Substitutions in a minibinder against a MarR family regulator

The target was a DNA-binding MarR family transcriptional regulator from Microbacteriaceae.

Target sequence: MDWSDDDVDSVIDAWSEILPDLDLTPLDVMSRLRRVARDLQGIRERAFASAGLRAWEFDILSNLRRAPDGESMTPSQLSAATSTATGTSTYRVDRLVARGMVARTDHPADLRSRLVTLLPEGRSAVDAAMRELIGAEAELIRDLSRGQVATVVEALRTIATVSARPAPPRPNGRRTR

Starting binder: SGSQEEKEELLDLVARAILKLRAEGPENAAIVQKLDEAYDIFNEHWEQVRGSPYVEEIRQLARRTLQ

All structures and binding effects were computed rather than measured.

Step 1. The binder received Y39F and V55A. Its Tyr39 had rested against target Tyr91 and hydrogen-bonded to target Arg92, while Val55 had no lasting target contact. The variant's affinity was estimated to be higher than the starting design's, and both substitutions were kept. Phe39 lost the hydrogen bond but lay against target Thr88, Tyr91 and Arg92. Broader packing may have compensated, though Ala55 could also have contributed.

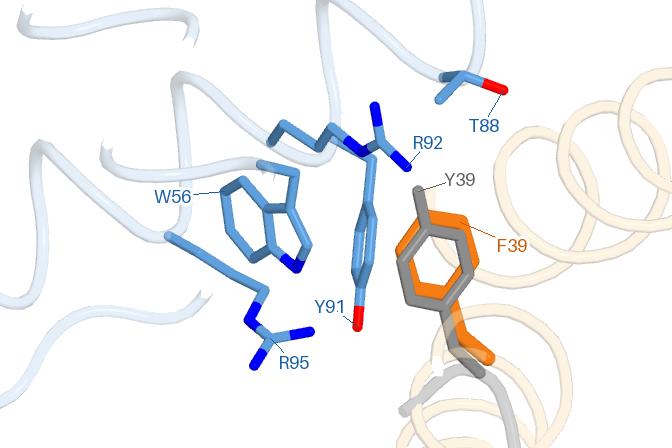
Y39F beside target Trp56, Thr88, Tyr91, Arg92 and Arg95, with the old side chain gray, the new one orange and target residues blue. Only one of the repeated predictions is pictured each time, with dashes for its possible hydrogen bonds; only those that persist from model to model count as bonds in the text.

Step 2. D12E, F39L and E44Q altered the binder's hydrogen bonds to target Gly87 and Thr88, its ring against target Tyr91, and its salt bridge with target Arg54. According to the model, they likely diminished binding greatly. No reliable pose emerged, so losing the ring or the charge was only a possible cause.

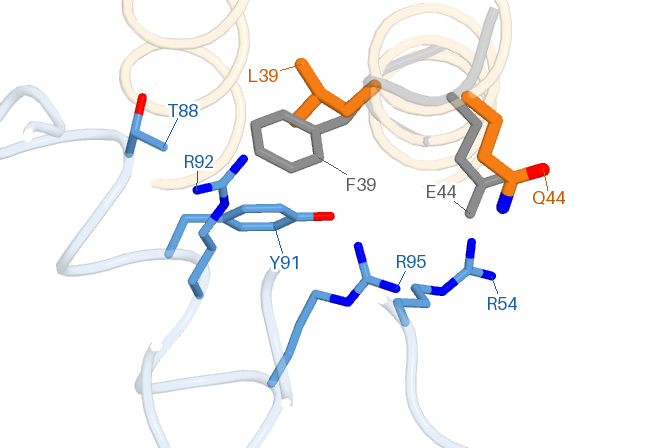
F39L and E44Q overlaid on the earlier pose, near target Arg54, Tyr91 and Arg92.

Step 3. I18N, L19E and E44N replaced binder residues that met target Tyr91, Thr90 and Arg54, respectively. The predicted verdict was strongly destabilizing for binding. The binder could not be placed with confidence, perhaps because two hydrophobic contacts turned polar as a salt bridge was removed.

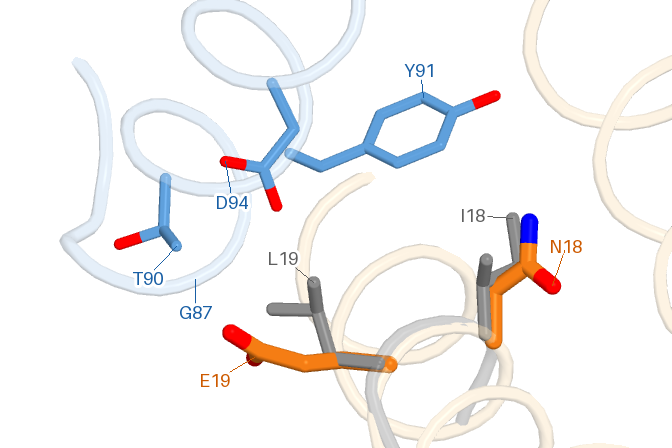
L19E and I18N overlaid on the earlier pose, near target Gly87, Thr90 and Tyr91.

Step 4. D36M and N43M replaced the binder's hydrogen-bond partners for target Tyr91 and Arg92, while F39Y changed the ring touching both. The variant was predicted to be less able to bind. Met36 touched target Tyr91, Met43 touched target Trp56 and Arg92, and Tyr39 regained its hydrogen bond. Elsewhere, binder Asp12 lost its backbone bond to target Thr88, and Asp40 its packing against target Arg54. The new contacts apparently did not repay the losses.

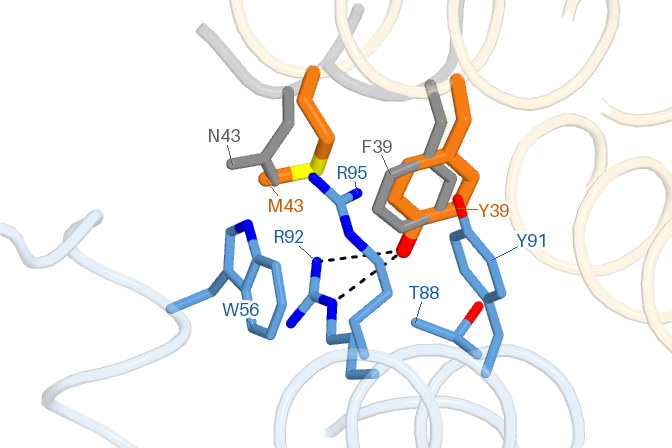
F39Y and N43M beside target Trp56, Tyr91 and Arg92.

Step 5. E44D shortened the binder acid paired with target Arg54. When modeled, it appeared to enhance binding, and it was carried forward. Asp44 kept the salt bridge, so the contacts alone did not explain the gain. A shorter side chain may give up less freedom on binding.

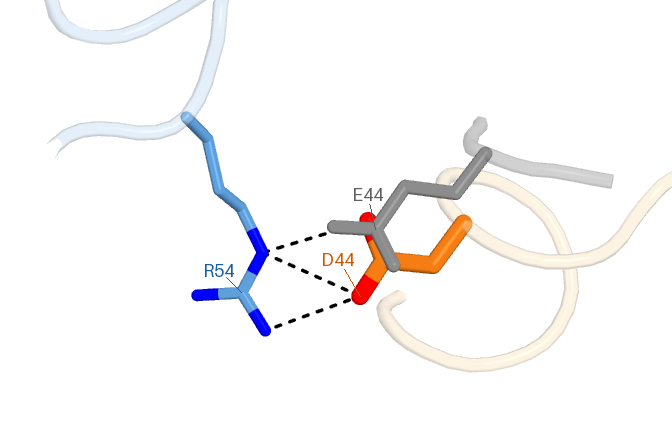
E44D beside target Arg54.

Step 6. A15V and F39M changed two binder residues lying against target Tyr91. Affinity was estimated to be far lower than that of the best design so far, and no dependable complex was found. Branched valine may have crowded a tight spot, or methionine may have been a poor replacement for a flat ring.

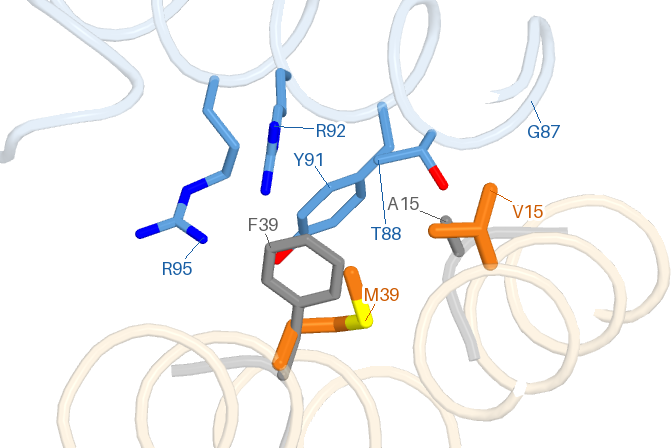
F39M and A15V beside target Gly87, Thr88, Tyr91 and Arg92.

Step 7. D12T and D36Y replaced binder Asp12, which hydrogen-bonded to target Gly87 and Thr88, and Asp36, which did so to target Tyr91. From what the model said, the pair likely weakened binding severely. The pose was uncertain. Threonine may have lacked the charge or reach to hold the target backbone, and tyrosine may have been too bulky.

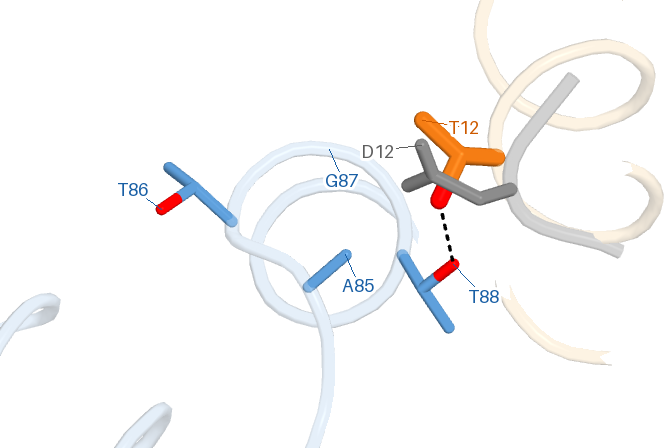
D12T beside target Ala85, Thr86, Gly87 and Thr88.

Step 8. A15S and F39W changed two binder contacts with target Tyr91, and N43T replaced a hydrogen-bond partner of target Arg92. The computed verdict was roughly neutral, and none was kept. Ser15 touched target Gly87 and Tyr91, Trp39 reached target Trp56, Tyr91 and Arg92, and Thr43 only grazed that Trp56. Binder Asp12 lost a hydrogen bond to target Thr88, and Leu19 its contact with target Gly87, so gains and losses may have canceled.

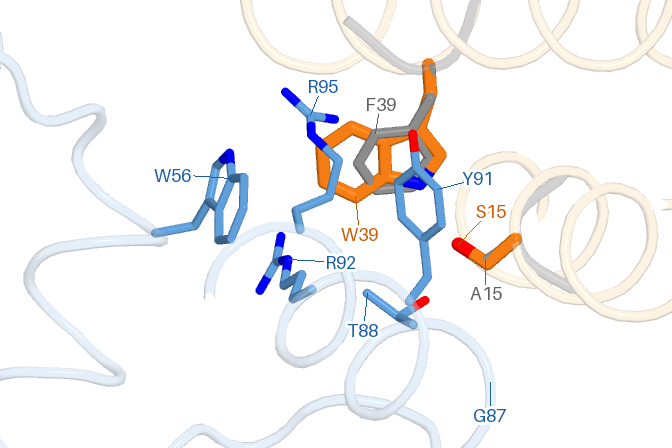
F39W and A15S beside target Trp56, Gly87, Tyr91 and Arg92.

Step 9. D12S altered the binder's link to target Gly87 and Thr88, while I18Y and D36Y replaced two neighbors of target Tyr91. The variant was expected to be much less able to bind, and its placement was unresolved. Serine may have been too short, or the added rings too crowded.

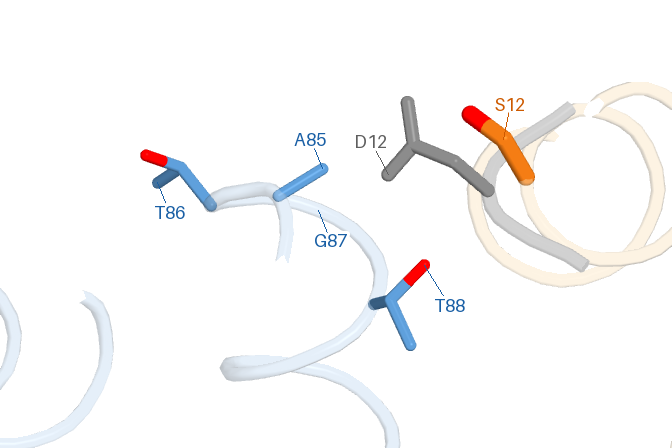
D12S beside target Ala85, Thr86, Gly87 and Thr88.

Step 10. D12E, F39Y and I41L changed the binder acid at target Ala85, Gly87 and Thr88, the ring against target Tyr91, and a residue without persistent target contact. In the model they appeared to enhance binding, and all were kept. Glu12 hydrogen-bonded to target Gly87 and Thr88 and added packing against that glycine, though its own backbone bond was gone. Tyr39 again bonded to target Arg92, and Leu41 stayed off the interface. The longer acid may have fitted better, but no substitution was isolated.

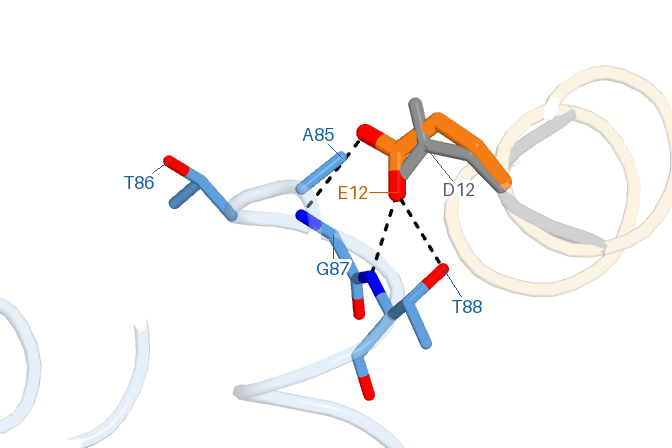
D12E beside target Ala85, Thr86, Gly87 and Thr88.

Step 11. L19V, D36Y and D44Y changed the binder's packing against target Gly87 and Thr90, its hydrogen bond to target Tyr91, and its salt bridge with target Arg54. Estimated affinity fell far below that of the best design so far. With no trustworthy pose, added bulk, lost charge and shorter reach all remained plausible causes.

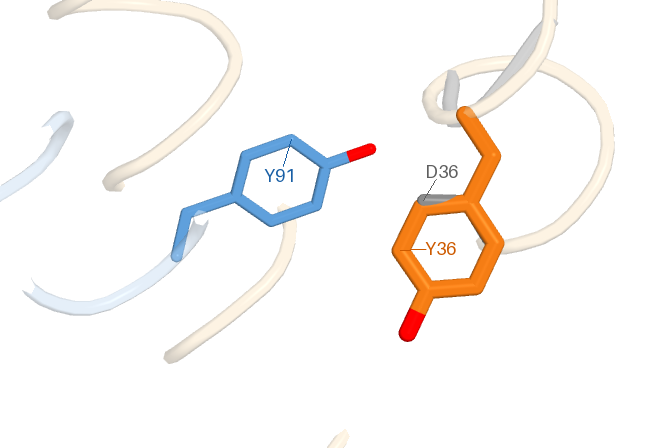
D36Y overlaid on the earlier pose, near target Tyr91.

Step 12. The binder received L11F, A15Q and R22F. Its Ala15 had sat against target Tyr91, which Arg22 brushed, while Leu11 grazed target Thr88 and Arg92. The model suggested that binding likely dropped sharply, and it gave no convincing arrangement. As with valine earlier, position 15 may have lacked room for anything much larger than serine.

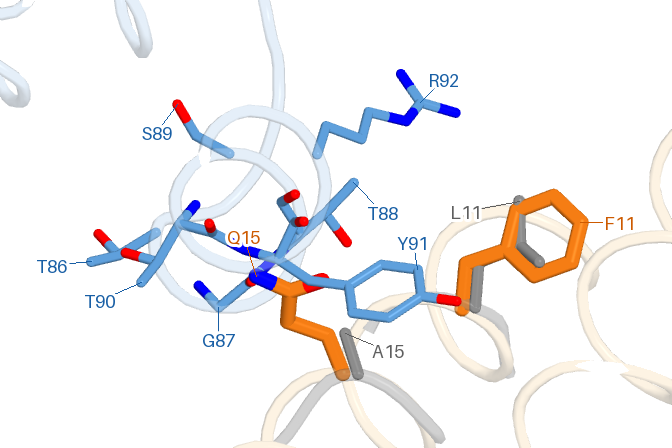
A15Q and L11F overlaid on the earlier pose, near target Gly87, Thr88, Tyr91 and Arg92.

Step 13. L11Q and R22M changed two marginal binder contacts, and D40Y replaced the acid bridging target Arg54 and Arg95. The predicted verdict was destabilizing for binding. Gln11 remained marginal and Met22 made no stable contact. Tyr40 lay against target Arg54, Trp56 and Arg95, but this packing probably could not replace the salt bridges.

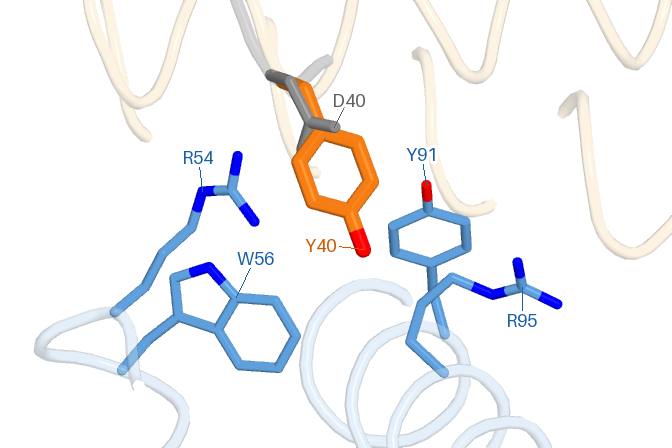
D40Y beside target Arg54, Trp56, Tyr91 and Arg95.

Step 14. D36N removed the charge from a binder residue hydrogen-bonded to target Tyr91. The variant was predicted to be about as able to bind as before and was not adopted. Asn36 kept the bond, and binder Arg22 gained a salt bridge with target Asp94. The charge at position 36 thus seemed dispensable.

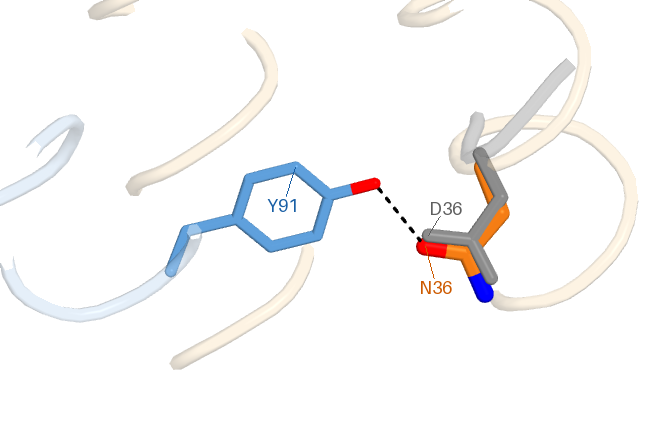
D36N beside target Tyr91.

Step 15. The binder received I18L, N43K and D44R. Its Ile18 had touched target Tyr91, Asn43 had skimmed target Arg54, Trp56 and Arg92, and Asp44 had paired with that Arg54. As modeled, the combination appeared to impair binding heavily. No pose was credible, but repulsion between the new positive charges and the target's arginines was a reasonable inference.

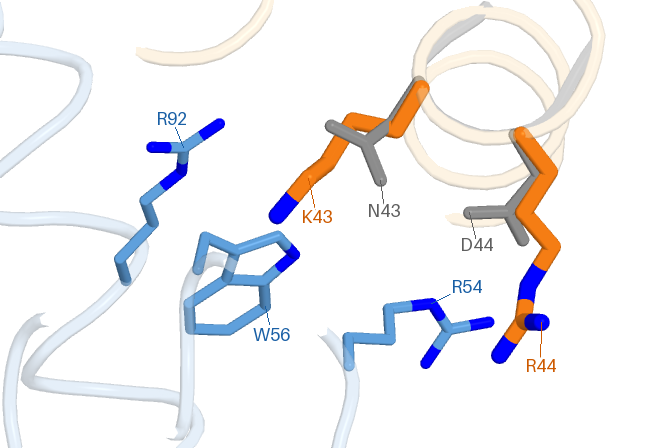
N43K and D44R overlaid on the earlier pose, near target Arg54, Trp56 and Arg92.

Step 16. D36E lengthened the binder acid hydrogen-bonded to target Tyr91. Affinity was estimated to be close to that of the best design so far, which was retained. Glu36 kept the bond and added packing against the same tyrosine, apparently to little benefit.

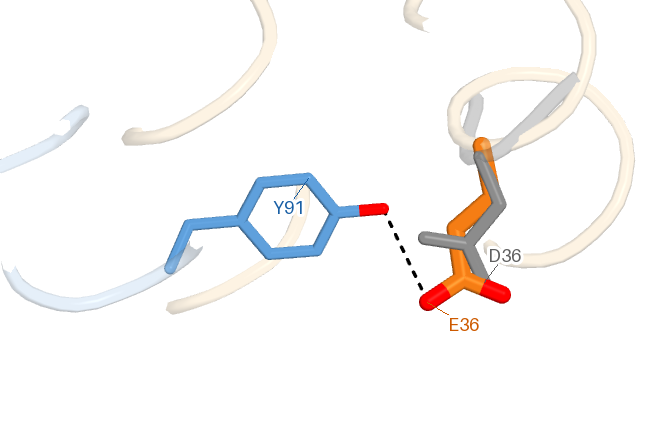
D36E beside target Tyr91.

The best design overall came from step 10. It carried D12E, I41L, E44D and V55A, with position 39 back at tyrosine, and was predicted to bind far better than the start, through a confidently modeled interface.

Final binder: SGSQEEKEELLELVARAILKLRAEGPENAAIVQKLDEAYDLFNDHWEQVRGSPYAEEIRQLARRTLQ

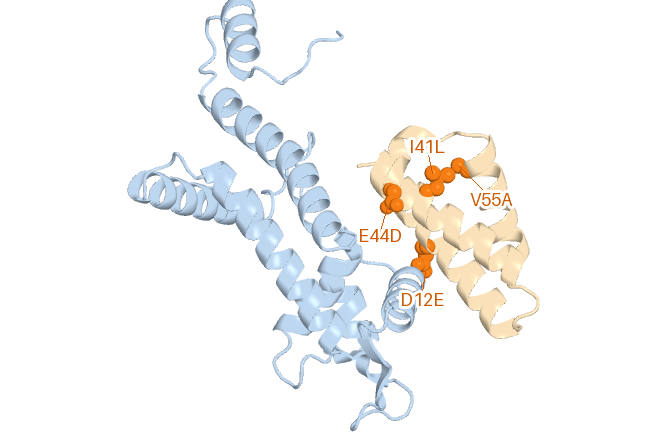
The final complex, with the target pale blue, the binder pale orange and side chains that differ from the start as orange spheres.

On the binder's first helix, the predictions favored an acid at position 12 to hydrogen-bond with target Gly87 and Thr88, a small residue at 15, and hydrophobic Ile18 and Leu19 against target Gly87, Thr90 and Tyr91. On the second helix, they favored a modest hydrogen-bonding side chain at 36 (Asp, Asn or Glu) for target Tyr91 and an aromatic ring at 39 beside target Tyr91 and Arg92. They also favored acids at 40, facing target Arg54 and Arg95, and at 44, where aspartate outdid glutamate against target Arg54.

Variants fared worse in the predictions when they lost the acid at binder position 12, 40 or 44, put valine or glutamine at 15, made 18 and 19 polar, placed tyrosine at 36, removed the ring at 39, or brought positive charge toward the target's arginines. Each of these came with other substitutions, so they are patterns to avoid rather than individually established causes.